Engineer: The target is a DUF4176 domain-containing protein from Allobaculum stercoricanis: MKDFLPLGTIVTLKGGSKRVMIVGRLQQETNNQMIYDYSAVCWPEGMIDSKQVYLFNHEDLAMIWFIGYQDQEEFEVRASLERECSKLNRQSTSL

The starting binder is an antibody Fv: VH: QVQLQESGPELVKPGASVKISCKASGYTSNNYAMSWVKQSNGKSLEWIGIIFSPGGLTNYNQKFKGKATLTVDQASSTAYMQLNSLTSEDSAVYYCVRFEIEDEFKSYWGQGTTLTVSS VL: DIVLTQSPSSIYASLGERVTLTCKASQDIENELNWFQQKPGKSPKTLIYRTSKLADGVPSRFSGGGSGQDYSLTISSLEFEDIGIYYCLQIGIIPLTFGGGTRLEIK

Modelled complex:
Amino acid sequence: MKDFLPLGTIVTLKGGSKRVMIVGRLQQETNNQMIYDYSAVCWPEGMIDSKQVYLFNHEDLAMIWFIGYQDQEEFEVRASLERECSKLNRQSTSL
Amino acid sequence: QVQLQESGPELVKPGASVKISCKASGYTSNNYAMSWVKQSNGKSLEWIGIIFSPGGLTNYNQKFKGKATLTVDQASSTAYMQLNSLTSEDSAVYYCVRFEIEDEFKSYWGQGTTLTVSS
Amino acid sequence: DIVLTQSPSSIYASLGERVTLTCKASQDIENELNWFQQKPGKSPKTLIYRTSKLADGVPSRFSGGGSGQDYSLTISSLEFEDIGIYYCLQIGIIPLTFGGGTRLEIK
């Protein structure tokens, strides 16, 4: 499955070794129209400072270290996010 | 316990493509990563790439971008590696390495697939 | 890329002897180090994952340790079946990288 990862998933990004935990999906920056697949906070520290949120796309991921909780509610939200992503024509699906 | 079965030995001509399979049996979770490794006779091991079953995420060693393509079929618990534009330098033994994400990345190795590209 | 330097390159040891292999990473890999054994003509077999965790079916005479950049594998009492090549593998930072191996033989 190449769809969104569930909340609580722990990853590292390309070029780095710091683990981050996904806390948001399909996130828009307040200052522009850039939309990212994920927002995350440092793991295990969490949200120490409300301005320390990482924004990145699925293709920026290096390793998936832990998969967040998944149930019917999460699957339904995931499907809704995929539909919204298709409408917004995000660049993360480019070749 | 997880056991991995790779497809059998391949003898191919230069310029061809090959698709090597790696099927897991025993306990089969959908939360795994499958890595692929090249071992040349008398040479050190080279990491080719990794594919994560969840999210469809792949990462390749830069050396193998364009050479290798990794895929998984969750329904059959089978991972695949396709190698393109084969040359004699691609002759090697290829291993799949499975990492159990939910078991602290405990790893398991396939038996290896010998690829011979006739030159 | 993370360079893993294994030492020594070869060990000749007697049965029952305690043997220690080392693996040094070029930077901190957060304990994401694996050890595996490869016997001649055979596929690799994982011995240790995440620095110190014993893989399924591996005898308790094997143990792993270390942190940061410095890691080790210890065989508490060498047995004849332990002959082979031992490799370290780091998975903490992409690309995944291997050490050059340590050949273990019985004298």

How does it sit?

Analyst: All structures and binding effects here are predicted, not measured. H: and L: mark the binder's heavy and light chains, each numbered sequentially; unprefixed residues, such as H58 and L61, are the target's.

The Fv covers the target strand from A62 to F66 and nearby loops. H:F52 and H:F105 lie against M63 and I64, L:I91 meets W65, and H:N59 hydrogen-bonds to the backbone of L61 and A62. Alongside, L:E32 forms a salt bridge with R19.

Engineer: What does H:E102N do in CDR-H3?

Analyst: It is predicted to strengthen binding and becomes the running best. The glutamate has no stable contact, whereas asparagine rests against F66 and I67 and hydrogen-bonds to the I67 backbone. Neighbouring H:I101 gains packing from W65 to I67, although H:N59 loses its L61 bond and L:I93 leaves S17. A neutral amide probably suits this hydrophobic patch better than a charge.

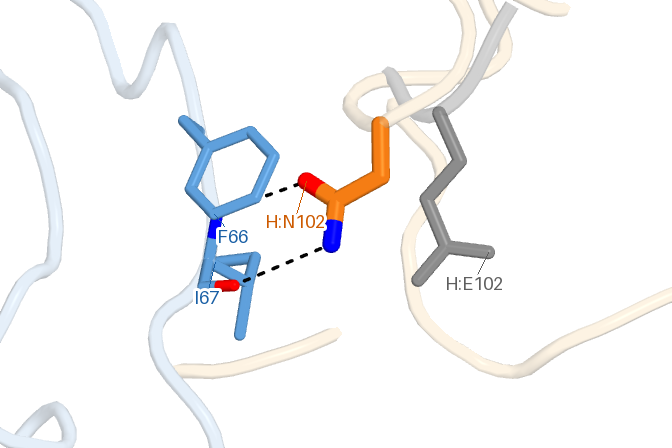
H:E102N beside F66 and I67, with the old side chain gray, the new one orange and target residues blue. These views use one predicted model apiece and draw its polar contacts as dashes; the text counts only contacts that most of the models share.

Engineer: What about H:G55S with H:N102L?

Analyst: Computed binding drops sharply. In the running best, the glycine's backbone bonds to H58 and the asparagine bonds to I67. The variant has no reliable placement, so its contacts cannot explain the drop.

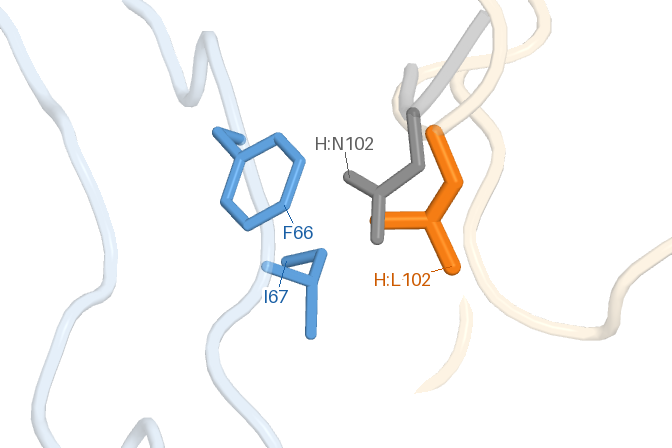
H:N102L near F66 and I67, with the variant superimposed on the earlier pose.

Engineer: And H:L57F in CDR-H2?

Analyst: It is predicted to weaken binding. Phenylalanine keeps leucine's contacts with L61 and I64 and adds A62, but the bond from H:G55 to H58 disappears. The larger ring may displace the loop.

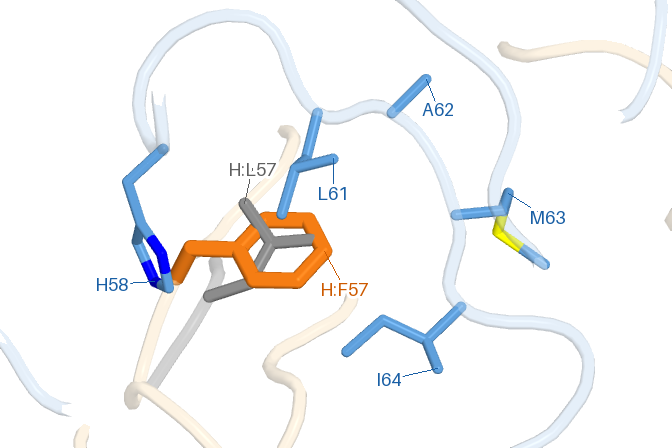
H:L57F with H58 and L61 through I64.

Engineer: How do H:P54V, H:I101V, H:F105Y and L:G92D fare together?

Analyst: Computed binding falls steeply. The original residues touch the stretch from M63 to I67, but the variant cannot be placed with confidence, leaving the cause open.

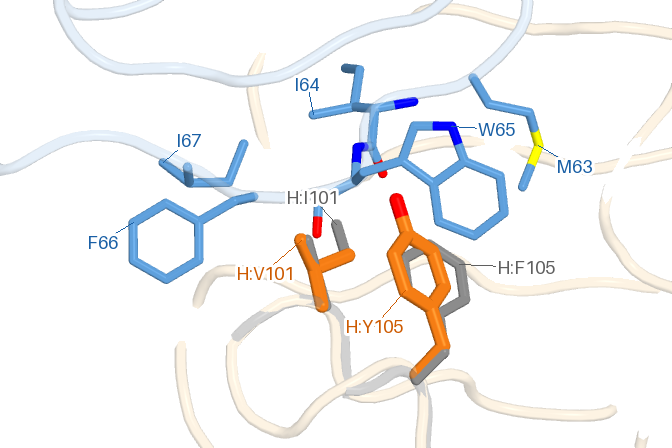
H:F105Y and H:I101V near M63 through I67, with the variant overlaid on the earlier pose.

Engineer: What about H:I50L, H:F105W, L:R50Q and L:I91F?

Analyst: Computed binding goes down. Glutamine removes a positive charge near R19, and L:F91 still meets W65. However, tryptophan loses the I64 contact of H:F105, and H:L50 gives up a faint touch on M63. Lost packing may outweigh any relief from repulsion.

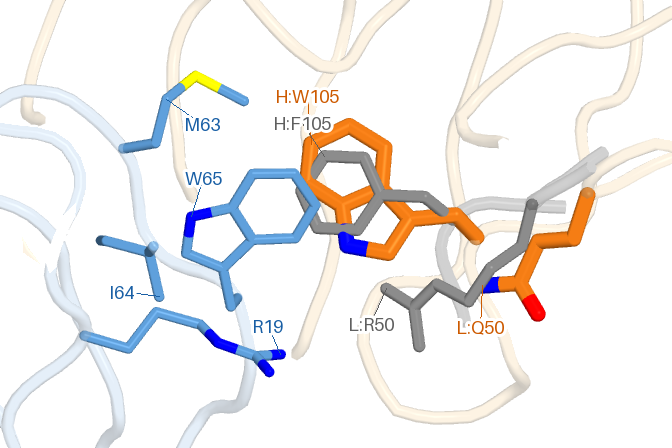
H:F105W and L:R50Q with R19, M63, I64 and W65.

Engineer: What does L:E32T do in CDR-L1?

Analyst: Predicted binding is about unchanged, and the substitution is not kept. Threonine preserves the W65 contact but loses the salt bridge to R19, suggesting that this charge pair contributes little overall.

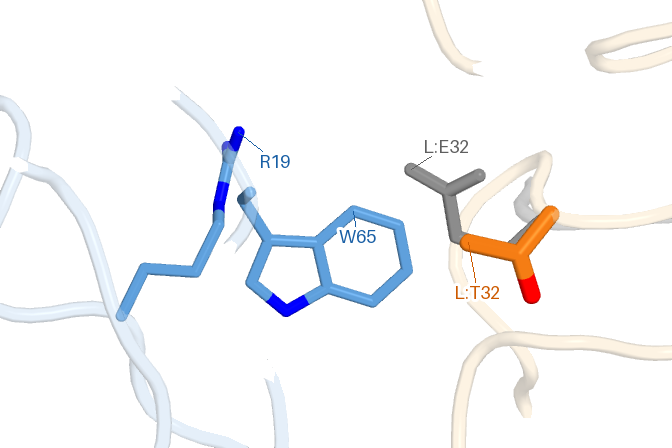
L:E32T beside R19 and W65.

Engineer: And H:I50T, H:N102K, H:F105S and L:I94F?

Analyst: They are predicted to weaken binding greatly. The replaced residues cover M63 through I67, and no dependable pose emerges for the variant. Losing an aromatic ring or adding charge beside hydrophobic residues could each be costly.

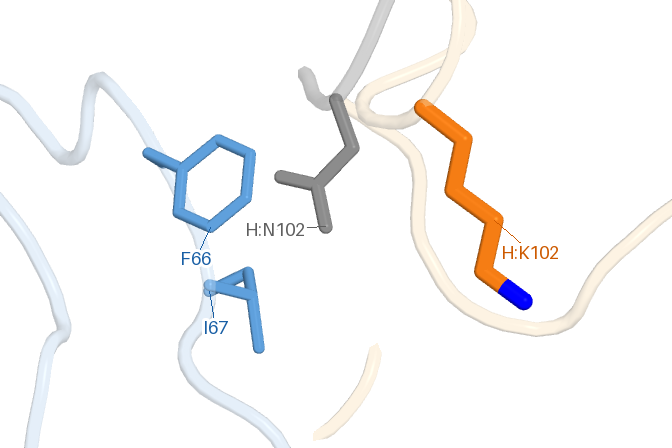
H:N102K near F66 and I67, with the variant superimposed on the earlier pose.

Engineer: What about L:G92D alone, in CDR-L3?

Analyst: Computed binding goes down sharply. Glycine only grazes W65, whereas aspartate forms a salt bridge with R83 and a backbone hydrogen bond with L88. Both lie outside the original site, implying a different pose. This substitution could also account for the earlier drop in the variant containing it.

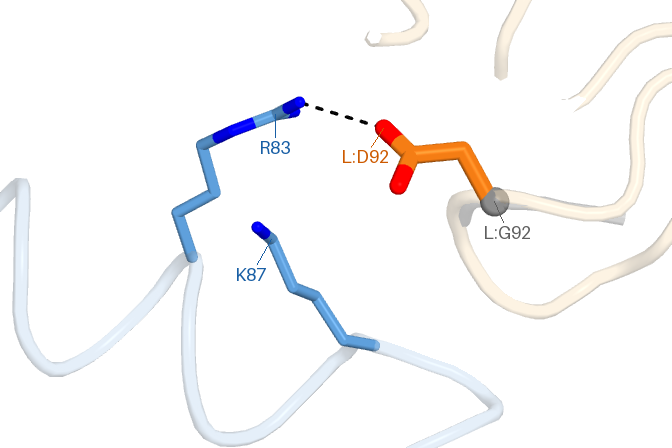
L:G92D near R83 and K87, with the old binder overlaid on the new pose.

Engineer: How do H:F52Y, H:G56L, L:G92L and L:I93L fare?

Analyst: Computed binding goes up, and all four join the running best. Tyrosine keeps the ring's contacts with M63 and I64 and adds a hydrogen bond to the I64 backbone, presumably through its hydroxyl. Both light-chain leucines now rest against S17, from positions that had little or no contact, while H:L56 newly brushes D3.

Elsewhere, H:N59 regains its L61 bond, L:E30 bonds to S17 and L:L96 meets M63. No single substitution can take the credit.

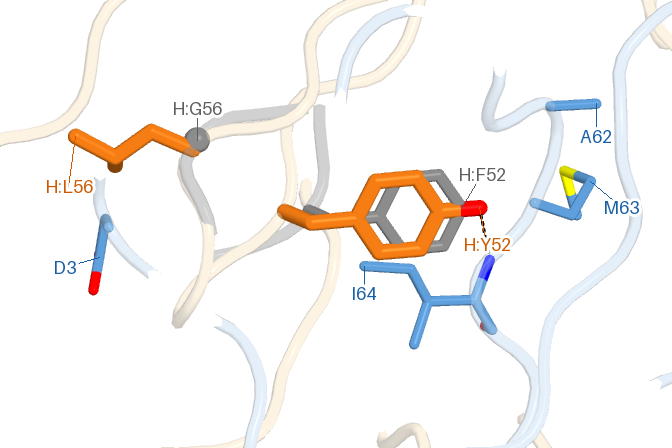
H:F52Y and H:G56L with D3, A62, M63 and I64.

Engineer: What does L:L92D do?

Analyst: It is predicted to weaken binding. Leucine's packing against S17 gives way to glancing contacts with R19, M63 and W65, and L:E30 loses its S17 bond. Aspartate seems poorly accommodated here, even with an arginine nearby.

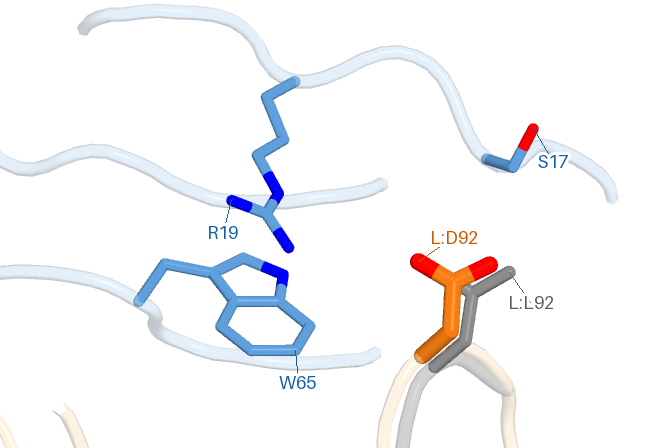
L:L92D among S17, R19 and W65.

Engineer: And H:G55R in CDR-H2?

Analyst: Computed binding declines. Glycine's backbone bonds to D3 and H58, while arginine merely brushes D3. H:L56 picks up L5 and the H58 bond, but H:N31 loses its bond to Q70, H:P54 leaves I67 and H:F105 leaves I64. Glycine may permit a loop shape that supports those contacts.

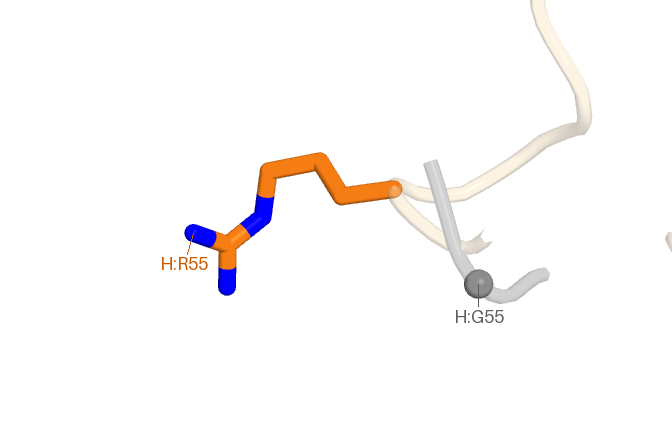
H:G55R, with the old binder overlaid on the new pose and no target residue close enough to draw.

Engineer: What about H:N102L, H:F105M, L:E32F and L:L92Q?

Analyst: Predicted binding is much weaker. Leucine retains F66 and I67 but lacks asparagine's backbone bond, and methionine keeps only W65, losing M63 and I64. L:F32 trades the R19 salt bridge for packing, L:Q92 only skims S17, and L:E30 loses its bond there. Any of these losses may contribute.

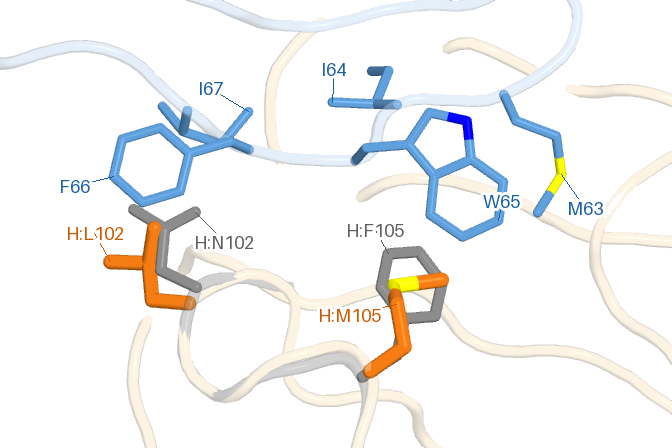
H:F105M and H:N102L along M63 through I67.

Engineer: How does H:Y52W with L:L92I fare?

Analyst: Computed binding goes down. Both replacements preserve their predecessors' contacts, including the I64 backbone bond and S17 packing. H:F105 loses I64, perhaps because the bulkier tryptophan crowds it, though neither substitution is isolated.

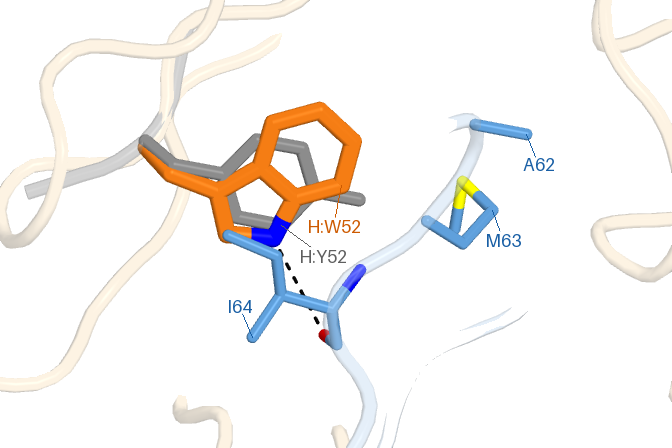
H:Y52W beside A62, M63 and I64.

Engineer: And H:L57F, H:I101L, L:I94L and L:L96I?

Analyst: This variant is predicted to weaken binding. The new leucines keep the same partners, but L:I96 loses M63 and H:N102 loses its I67 packing. H:F57 adds contact with H58 while H:G55 loses its bonds to D3 and H58, echoing the disturbance seen with H:L57F alone.

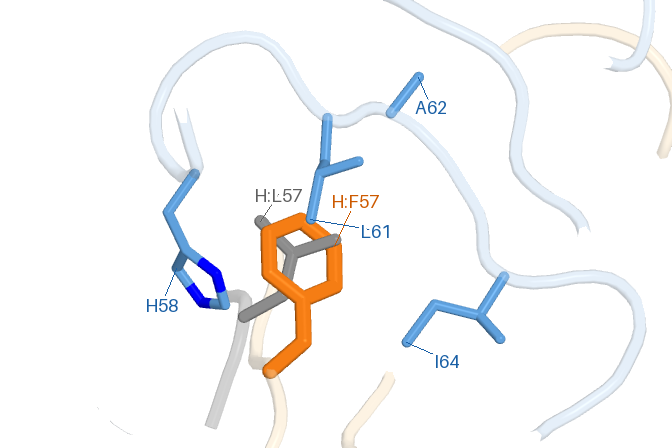
H:L57F with H58, L61, A62 and I64.

Engineer: What about H:P54V with H:I101V?

Analyst: The pair is predicted to strengthen binding and enters the running best. H:V54 keeps proline's I67 contact and reaches Q70, while H:V101 adds I64 to the existing packing from W65 to I67. H:G55 loses its D3 bond. These compact branched side chains may fit the surface more closely, a benefit hidden when they accompanied H:F105Y and L:G92D on an earlier design.

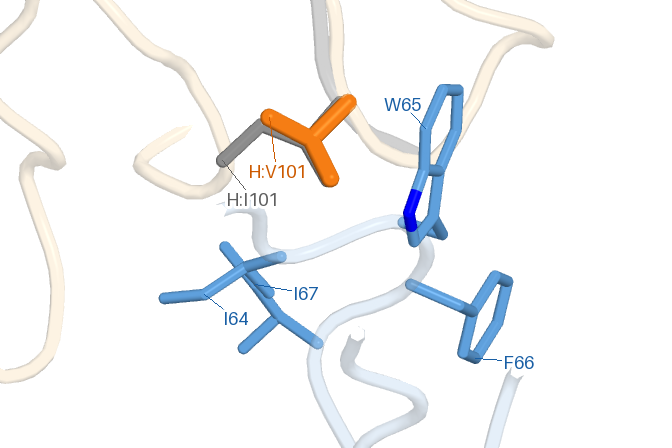
H:I101V against I64 through I67.

Engineer: How do H:Y32N, H:L57I, H:N102D and L:I91V fare?

Analyst: Computed binding falls a long way. H:I57 keeps leucine's partners, but H:D102 loses the I67 backbone bond and most packing, plausibly because a carboxylate cannot donate a hydrogen bond as an amide does. L:V91 only grazes W65, and H:N32 loses a faint I67 contact. H:V54 also leaves Q70 and L:E30 leaves S17, so the cause may be shared.

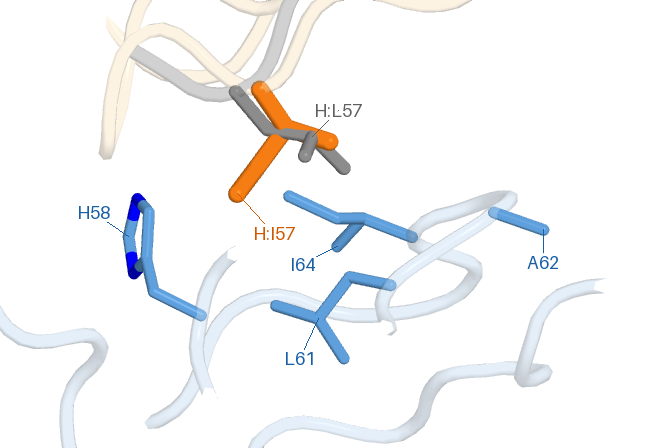
H:L57I beside H58, L61, A62 and I64.

Engineer: And H:V54L, H:G55H, H:F105M and L:R50K?

Analyst: They are predicted to weaken binding greatly, and the pose shifts. Histidine exchanges glycine's H58 bond for a D3 bond and L5 packing. H:L54 only skims I67 and Q70, methionine again loses M63 and I64, and lysine leaves a positive charge near R19. H:V101 and H:N102 lose I67 packing and H:N31 its Q70 bond, suggesting that this edge of the interface loosens.

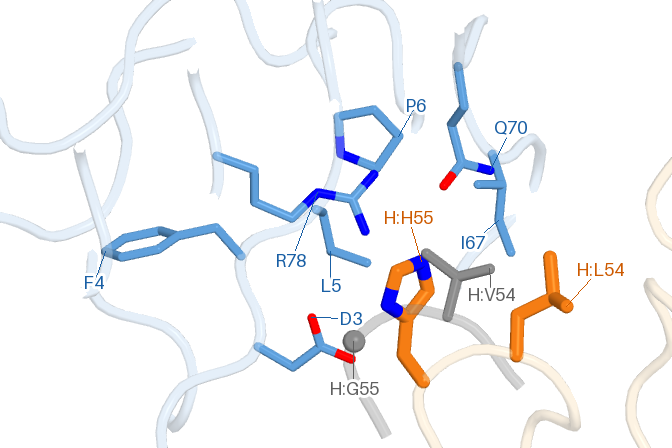
H:G55H and H:V54L with D3 through P6, I67, Q70 and R78.

Engineer: Which design is best overall?

Analyst: The one carrying H:F52Y, H:P54V, H:G56L, H:I101V, H:E102N, L:G92L and L:I93L. Its predicted binding is far stronger than the starting design's, and its interface is confidently modelled.

Its sequence is: VH: QVQLQESGPELVKPGASVKISCKASGYTSNNYAMSWVKQSNGKSLEWIGIIYSVGLLTNYNQKFKGKATLTVDQASSTAYMQLNSLTSEDSAVYYCVRFEVNDEFKSYWGQGTTLTVSS VL: DIVLTQSPSSIYASLGERVTLTCKASQDIENELNWFQQKPGKSPKTLIYRTSKLADGVPSRFSGGGSGQDYSLTISSLEFEDIGIYYCLQILLIPLTFGGGTRLEIK

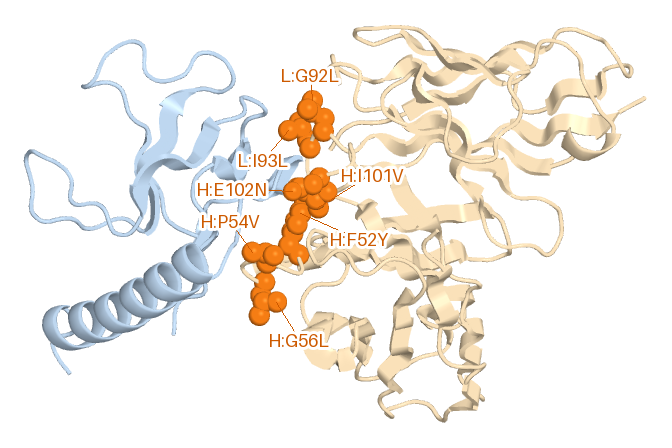
The whole final complex, with the target pale blue, the binder pale orange and side chains that differ from the start as orange spheres.

Engineer: What does this target want from a binder?

Analyst: The predictions favor close hydrophobic packing from L61 to I67, combined with hydrogen bonds to that segment's backbone. The clearest single gain is the neutral amide of H:N102, which bonds to I67, while H:Y52 and H:N59 bond further along. Around them, aromatic H:F105 and aliphatic H:V54, H:L57, H:V101 and L:I91 cover the nonpolar side chains, and L:L92 and L:L93 extend the interface to S17. Many of these preferences rest on grouped substitutions.

The predictions also favor keeping H:G55, and they disfavor aspartate at light-chain position 92 and phenylalanine at heavy-chain position 57. Every variant replacing H:N102 or H:F105 lowers computed binding, though always alongside other substitutions. The R19 salt bridge appears dispensable, so the backbone bonds and the packing around them take priority.